Nanobody substitutions against periplasmic divalent cation tolerance protein

The target, periplasmic divalent cation tolerance protein: MSDTMMLVHTTFPDAATAKAVARELVEARFAACANVMAPCQSIYHWQDGIAEDPEVPVLFKTAIPLTDRLCARLTALHPYDVPVIEHWIAHAAPPAIAWVHASTGA

The starting nanobody, numbered sequentially along its chain: QVQLQESGGGLVQAGGSLRLSCAASGTDISLATAGWYRQAPGKEREFVATINTRDIIIYADSVKGRFTISRDNAKNTVYLQMNSLKPEDTAVYYCAVLDSESRLRKYWGQGTQVTVSS

Backbone model:
């Protein structure tokens, strides 16, 4: 049995849009779970200076084979024009992996 | 200088309809993600609907099937058609725009009051 899953991470401009997109993706079984996190402060280059804005991070847990489909759908739904969406492989105990596969149908 | 002006609010009986408008200046609405949010007294501002630059629309569950967001690029205006209104829809409705040049900056209108009587 594989011991890996995919973690997919992005940030949203506010909690309400984060929750709406996260709910849609979990309901459609693109992900087993979405952790909508506490707001963070994003610090970045903007117009020859440094800007700071609040964002809401979301971490999705999904099966490896669903990675491309989840990222594509997330990009389509995302309120940002060019969202940053990162993903990486994680290891977990067999019951967690089984739950991810059962929840996504993968 | 992005400016957003909401209009179309008012008092309506339950089951009625209203159409909110958000006229934008200083940004091209066809190139921006636009949305509607609302805030009832003593509550946090909540998401109602967005339309992104790819024309994908997301609604809050509480308004699905009753509200419709749209935009008119020729008038640089975003709309919210609100049908089958309920007393729970009573709130100040705010237009918001996420300009493509301002990747993270959100601009807000001043809001328009919607009151639904039972």
């Amino acid at each position: 049995m594989s011991d890996t899953m995919m973690l997919v991470h992005t940030t949203f401009p506010d909690a309400a849009t984060a929750k709406a997109v996260a709910r849609e993706l979990v309901e459609a079984r693109f992900a087993a779970c979405a952790n909508v996190m506490a707001p963070c402060q994003s610090i970045y280059h903007w117009q020859d200076g440094i800007a700071e804005d609040p964002e809401v991070p979301v971490l999705f847990k999904t099966a490896i084979p669903l990675t491309d489909r989840l990222c594509a759908r997330l990009t389509a739904l995302h309120p940002y024009d060019v969202p940053v969406i990162e993903h990486w492989i994680a290891h977990a105990a067999p019951p967690a992996i089984a739950w991810v596969h059962a929840s996504t149908g993968a | 200088q992005v400016q957003l002006q909401e209009s179309g609010g008012g008092l309506v009986q339950a089951g009625g309809s209203l159409r909110l408008s958000c006229a934008a200046s200083g940004t091209d609405i066809s190139l921006a993600t636009a949305g509607w949010y609302r805030q009832a007294p003593g509550k946090e501002r909540e998401f109602v609907a967005t339309i992104n630059t790819r024309d994908i629309i997301i609604y809050a569950d509480s308004v699905k099937g009753r509200f419709t967001i749209s935009r008119d690029n020729a008038k640089n205006t975003v709309y919210l058609q609100m049908n089958s209104l309920k007393p729970e829809d009573t709130a100040v409705y705010y237009c918001a725009v996420l300009d493509s040049e301002s990747r993270l900056r959100k601009y807000w209108g001043q809001g328009t009051q919607v009151t639904v009587s039972s």

Every structure and binding effect here is computed, not measured.

1. What does changing the binder's CDR3 arginine 105 to asparagine do? The starting design has no reliable pose, so the arginine's contacts are unknown. Prediction: The candidate ranks about the same, and the starting design remains the current lead. Asn105 only grazes target Asp53, probably too lightly to matter.

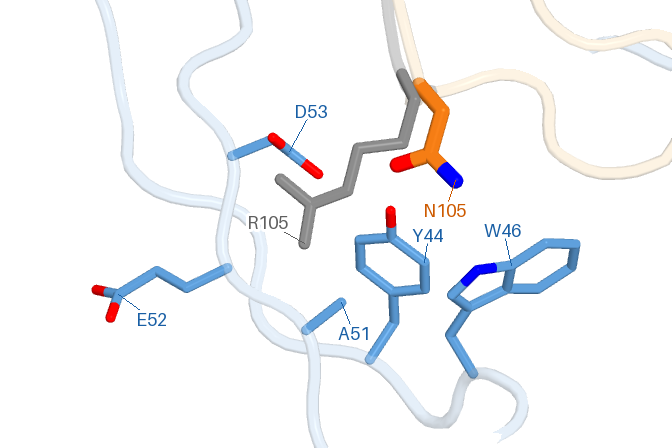
Arginine 105 to asparagine near target Tyr44, Trp46 and Asp53, with the old side chain gray, the new one orange and target residues blue. In every panel, a dashed line is a polar contact in that particular model; the text counts only contacts that most of the models share.

2. What about CDR3 lysine 106 to glutamine, where the original contacts are also unknown? Prediction: The candidate ranks better and becomes the current lead. Gln106 hydrogen-bonds to target Asp14, and this pairing of amide and carboxylate may help settle the pose.

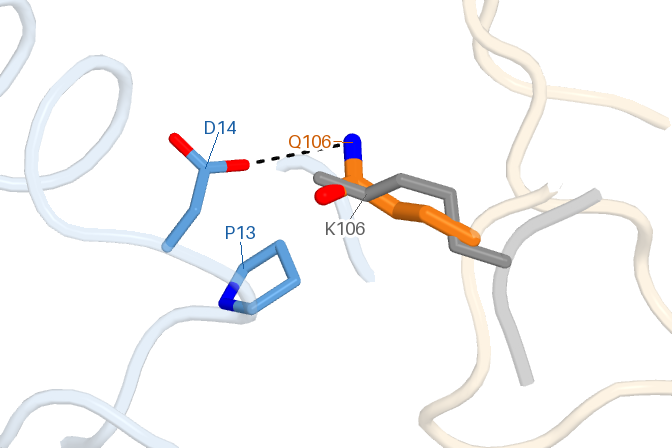
Lysine 106 to glutamine beside target Pro13 and Asp14.

3. How do threonine 33 to isoleucine, isoleucine 56 to glutamine and glutamate 101 to tyrosine fare together? In CDR1, Thr33 rests against target Pro79 and hydrogen-bonds to its backbone. CDR2's Ile56 brushes target Ala76 and Leu77, and CDR3's Glu101 grazes target Trp46. Prediction: Predicted affinity falls sharply. No dependable pose emerges, and the three effects cannot be separated.

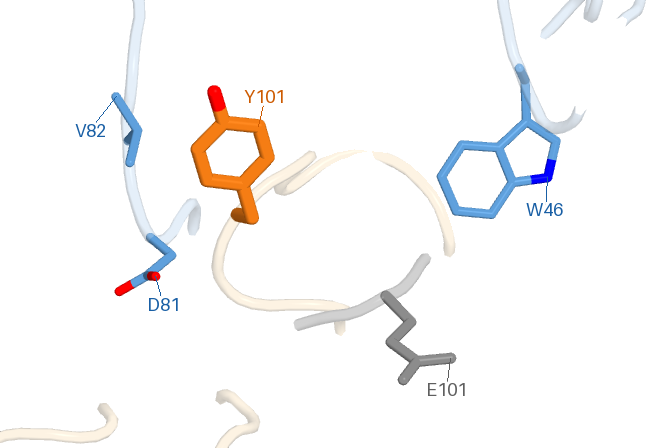
Glutamate 101 to tyrosine, overlaid on the earlier pose, with target Trp46, Asp81 and Val82.

4. What follows from threonine 33 to glutamine alone, at the contact with target Pro79? Prediction: The candidate is a poorer predicted binder. Its placement is uncertain. Glutamine can donate a hydrogen bond but may be too long to reproduce threonine's.

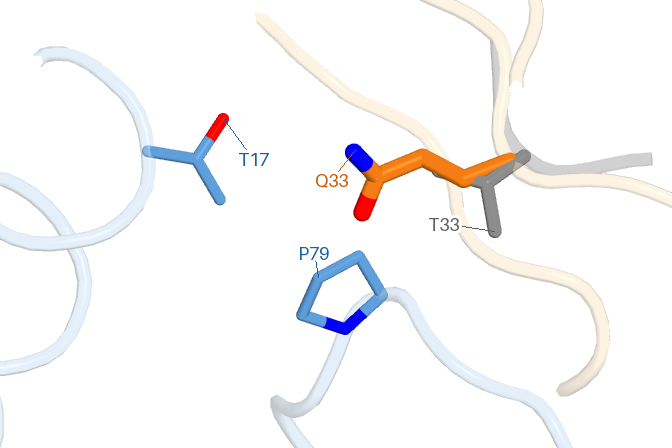
Threonine 33 to glutamine with target Thr17 and Pro79.

5. CDR3's Arg103 lightly touches target Trp46 and Tyr80. What does arginine 103 to asparagine do? Prediction: The candidate is inferior by the score. Asn103 lies against target Tyr80 and hydrogen-bonds to the backbone of target Asp81, contacts that do not explain the decline.

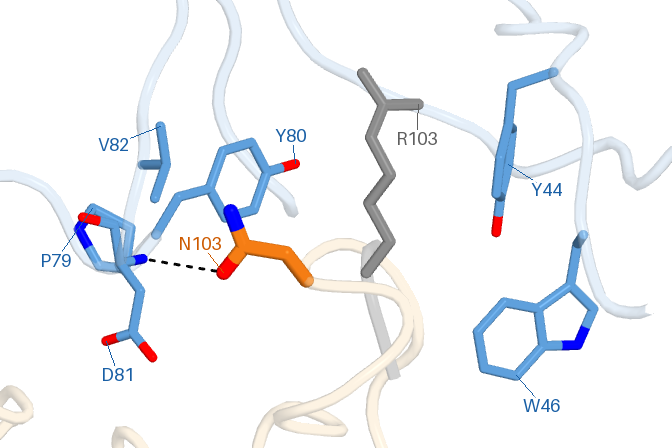
Arginine 103 to asparagine among target Trp46, Tyr80 and Asp81.

6. What comes of combining threonine 53 to serine, leucine 98 to threonine and leucine 104 to histidine? CDR2's Thr53 hydrogen-bonds to target Asp81. In CDR3, Leu98 rests on target Pro79 and Tyr80, and Leu104 on target Tyr44, Glu55 and Tyr80. Prediction: The candidate ranks worse. It has no trustworthy pose. Reduced hydrophobic cover for target Tyr80 could contribute, though no substitution is isolated.

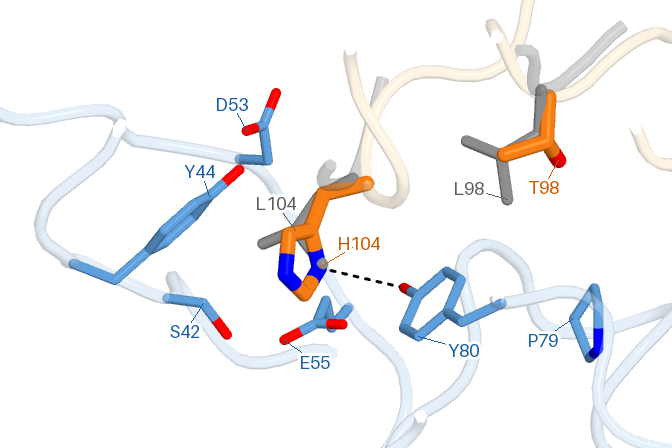
Leucine 104 to histidine and leucine 98 to threonine with target Tyr44, Glu55, Pro79 and Tyr80.

7. What if those same residues, facing target Asp81 and the Tyr80 patch, change by threonine 53 to glutamate, leucine 98 to phenylalanine and leucine 104 to phenylalanine? Prediction: Predicted affinity falls steeply. The pose is unresolved. Repulsion from target Asp81 and crowding by the new rings are both plausible.

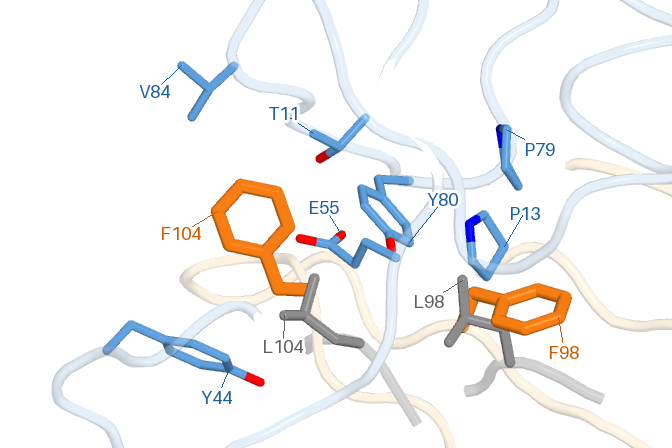
Leucines 98 and 104 to phenylalanine near target Tyr44, Pro79 and Tyr80.

8. CDR2's Arg54 hydrogen-bonds to the target backbone at Thr75, His78, Tyr80 and Asp81, and forms a salt bridge with that aspartate. How does arginine 54 to leucine fare? Prediction: The candidate is far inferior by the score. It cannot be placed reliably, probably because a hydrocarbon side chain supplies neither hydrogen bonds nor charge.

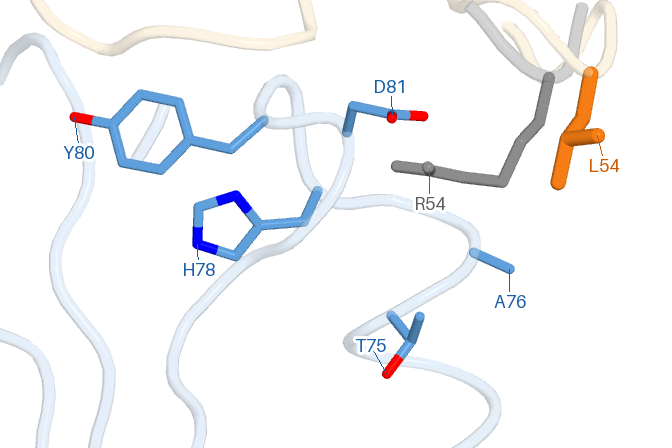
Arginine 54 to leucine with target Thr75, His78, Tyr80 and Asp81.

9. What about arginine 54 to threonine, against the same stretch of target backbone? Prediction: This is a much poorer predicted binder. No clear pose forms. A short hydroxyl side chain presumably cannot span the carbonyls that arginine reaches.

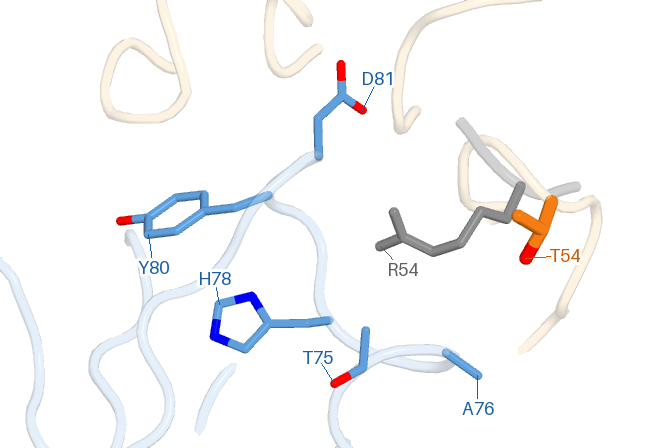
Arginine 54 to threonine near target Thr75, His78 and Asp81.

10. What does leucine 98 to phenylalanine do alone, where the leucine meets target Pro79 and Tyr80? Prediction: The candidate ranks far worse. Its pose is uncertain. Both side chains are hydrophobic, which suggests that size or shape matters here.

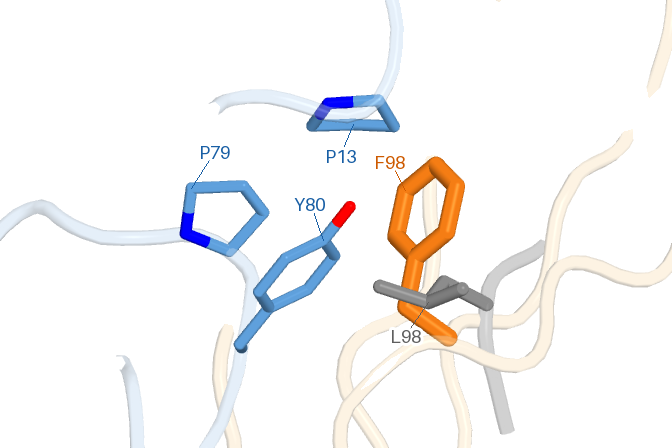
Leucine 98 to phenylalanine beside target Pro13, Pro79 and Tyr80.

11. Binder Leu104 sits against target Tyr44, Glu55 and Tyr80. What follows from leucine 104 to isoleucine? Prediction: Predicted affinity falls. Ile104 touches target Tyr44, Asp53 and Glu55 but leaves Tyr80, perhaps because branching nearer the backbone changes its reach.

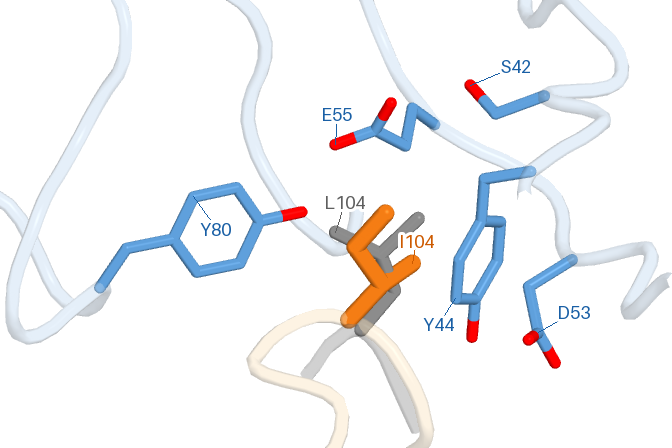
Leucine 104 to isoleucine among target Tyr44, Asp53, Glu55 and Tyr80.

12. How does arginine 54 to isoleucine fare, where the arginine bonds to the target's backbone and Asp81? Prediction: The candidate ranks far worse. There is no credible pose, again consistent with losing arginine's polar network.

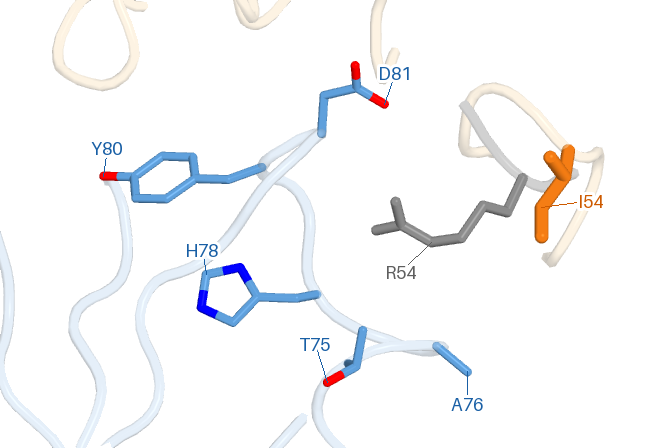
Arginine 54 to isoleucine, overlaid on the earlier pose, with target Thr75, His78 and Asp81.

13. What do threonine 33 to arginine, glutamate 101 to serine and leucine 104 to tryptophan do together? The original residues meet target Pro79, Trp46 and the Tyr44 patch, respectively. Prediction: The candidate is markedly inferior by the score. Its placement is unclear. The bulkier arginine and tryptophan may crowd the interface, but individual effects are unknown.

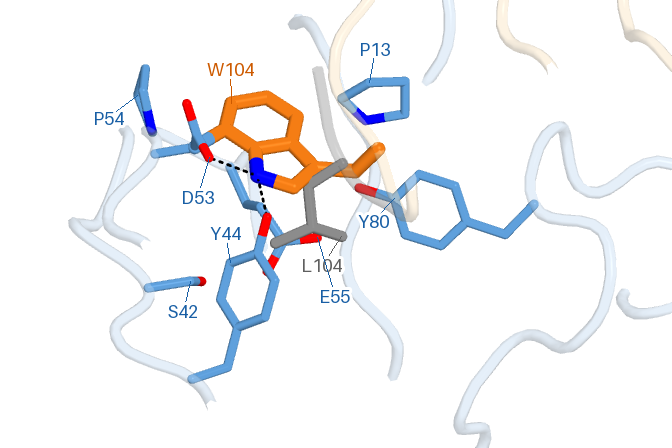
Leucine 104 to tryptophan with target Tyr44, Glu55 and Tyr80.

14. What about threonine 33 to leucine, arginine 54 to lysine and leucine 104 to methionine? Thr33 and Arg54 bond to the target backbone around Pro79, while Leu104 meets the Tyr44 patch. Prediction: Predicted affinity falls greatly. No reliable pose results. Lysine keeps the charge without arginine's spread of hydrogen-bond donors, though either accompanying substitution could also be responsible.

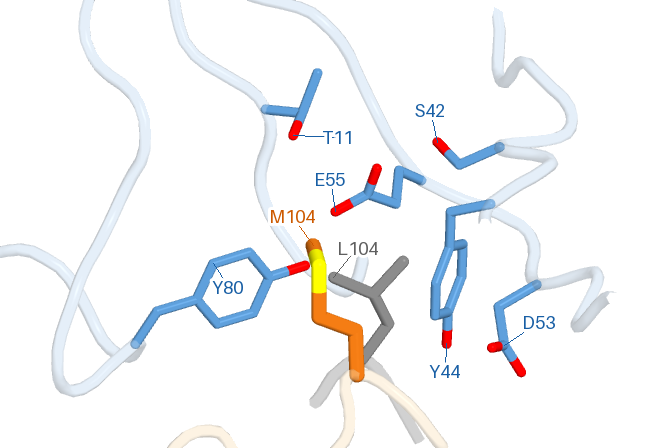
Leucine 104 to methionine near target Tyr44, Glu55 and Tyr80.

15. Binder Ile56 only brushes target Ala76 and Leu77. What does isoleucine 56 to threonine do? Prediction: Predicted affinity rises, and this candidate, which retains Gln106, becomes the current lead. Thr56 nestles against both residues and hydrogen-bonds to the backbone of target Ala76. That bond likely outweighs the loss of packing between binder Arg105 and target Asp53.

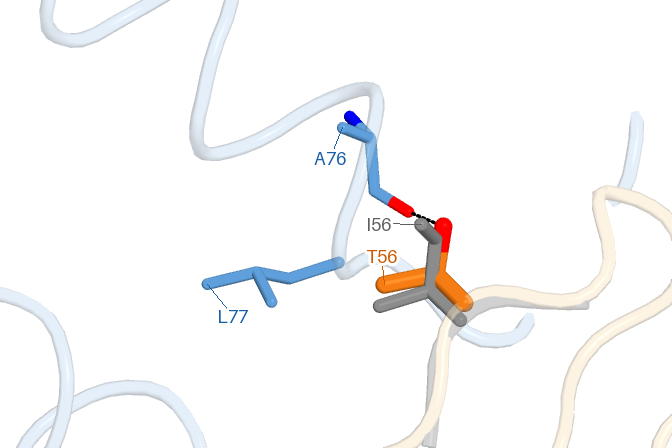
Isoleucine 56 to threonine beside target Ala76 and Leu77.

16. What does threonine 33 to isoleucine do alone, where the threonine touches and bonds to target Pro79? Prediction: The candidate is a far poorer predicted binder. Its pose is unresolved. Isoleucine keeps threonine's branching but is larger and lacks the hydroxyl, suggesting that this site needs a compact donor.

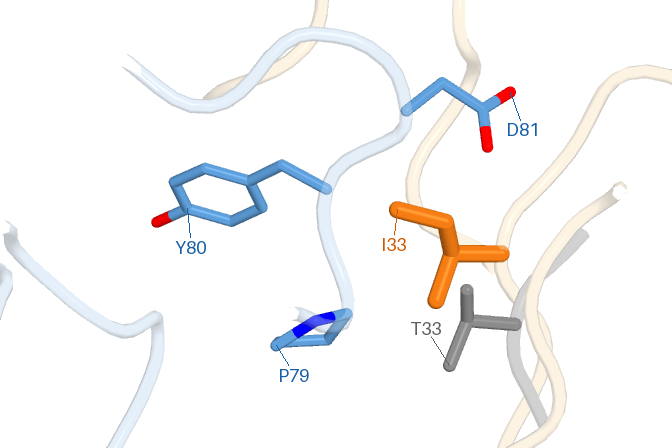
Threonine 33 to isoleucine with target Pro79, Tyr80 and Asp81.

17. CDR2's Asn52 hydrogen-bonds to the target backbone at Ala76 and His78. How does asparagine 52 to methionine fare? Prediction: The candidate ranks much worse. No dependable pose appears, probably because methionine cannot replace the amide's hydrogen bonds.

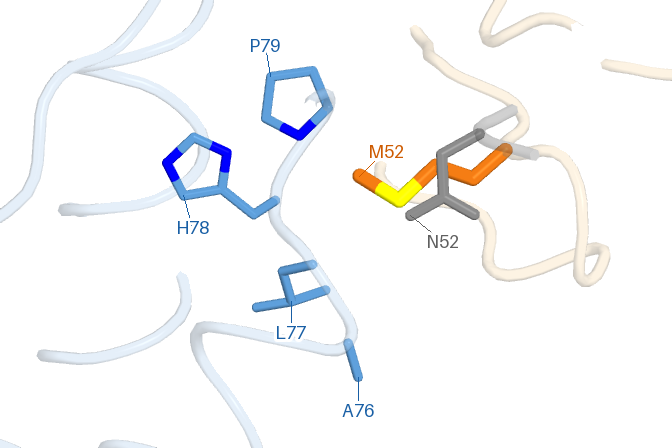
Asparagine 52 to methionine near target Ala76, Leu77 and His78.

18. Binder Thr53 hydrogen-bonds to target Asp81. What follows from threonine 53 to lysine? Prediction: Predicted affinity falls sharply. The binder's placement is uncertain. Lysine complements the aspartate's charge but may be too long for this spot.

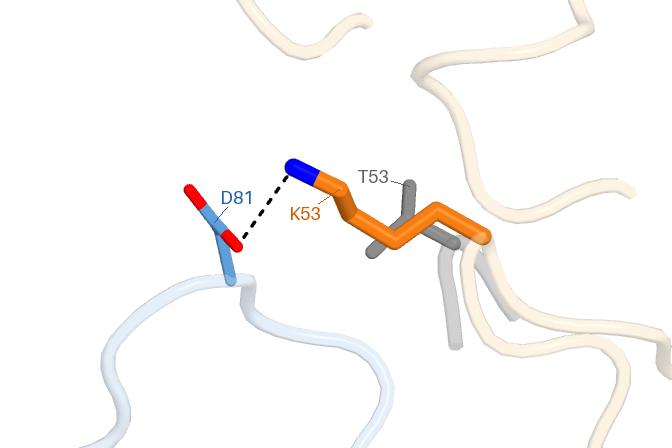
Threonine 53 to lysine beside target Asp81.

19. How do isoleucine 58 to phenylalanine, leucine 104 to histidine and arginine 105 to serine fare together? CDR2's Ile58 rests on target Leu77. Leu104 now meets target Tyr44, Asp53, Glu55 and Tyr80, and Arg105 forms a salt bridge with target Asp53. Prediction: The candidate is far superior by the score and becomes the current lead. Phe58 covers target Ala20, Val21, Glu24 and Leu77. His104 keeps leucine's packing and hydrogen-bonds to target Glu55 and, through its own backbone, to target Tyr44. Ser105 hydrogen-bonds to target Asp53. Elsewhere, binder Phe47 gains contact with target Thr17, while binder Asp61 nears the like-charged target Glu24. Binder Thr56 loses its packing against target Leu77, and binder Glu101 its backbone hydrogen bond to target Trp46. Broader packing and new polar bonds plausibly explain the gain, but no single substitution can take credit, and His104 also appears in the poorer candidate 6.

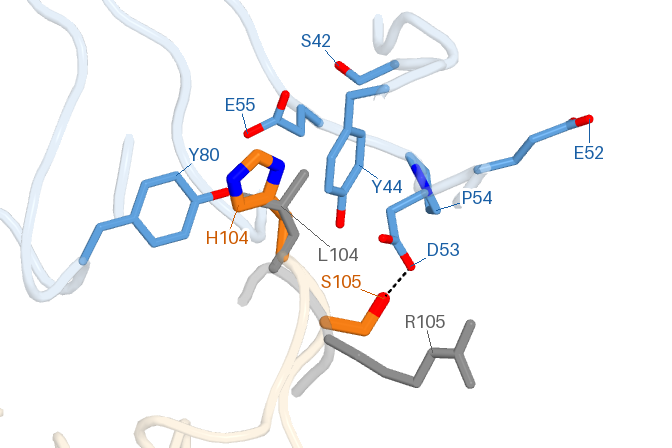
Leucine 104 to histidine and arginine 105 to serine with target Tyr44, Asp53, Glu55 and Tyr80.

Candidate 19 is the best design overall and ranks far better than the start, with a confidently modelled interface. It carries isoleucine 56 to threonine, isoleucine 58 to phenylalanine, leucine 104 to histidine, arginine 105 to serine and lysine 106 to glutamine.

Its sequence: QVQLQESGGGLVQAGGSLRLSCAASGTDISLATAGWYRQAPGKEREFVATINTRDTIFYADSVKGRFTISRDNAKNTVYLQMNSLKPEDTAVYYCAVLDSESRHSQYWGQGTQVTVSS

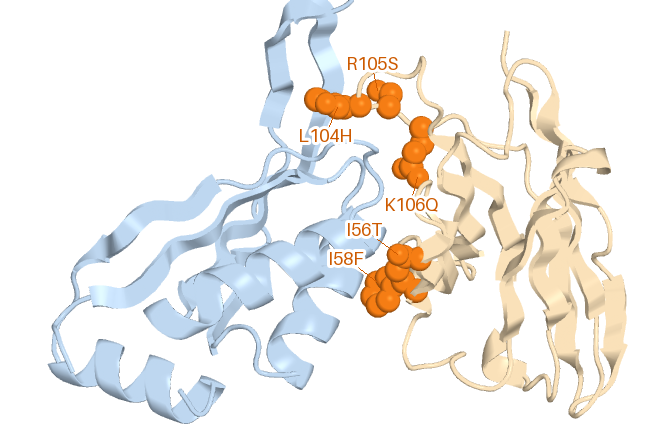
The whole final complex, with the target pale blue, the binder pale orange and side chains that differ from the start as orange spheres.

What does this target want from a binder? The predictions favor well-placed hydrogen-bond donors along the target stretch from Thr75 to Asp81, mostly facing its backbone. The binder supplies compact hydroxyls at Thr33, Thr53 and Thr56, an amide at Asn52 and a long-reaching guanidinium at Arg54. Beside them, Leu98 offers a medium-sized hydrophobic side chain to target Pro79 and Tyr80.

Around that core, the predictions favor, as a set, aromatic Phe58 against the target helices and polar His104 and Ser105 against target Glu55 and Asp53. In the final model, binder Arg103 lies along target Tyr44 and Trp46 and forms a salt bridge with target Asp53, Gln106 rests on target Pro13, and framework Tyr37 and Phe47 meet target Ala16 and Thr17.

The predictions disfavor replacing the donors at binder positions 33, 52 and 54 with nonpolar side chains, lengthening 33 or 53, shortening 54 or 103, and placing phenylalanine at 98 or isoleucine at 104.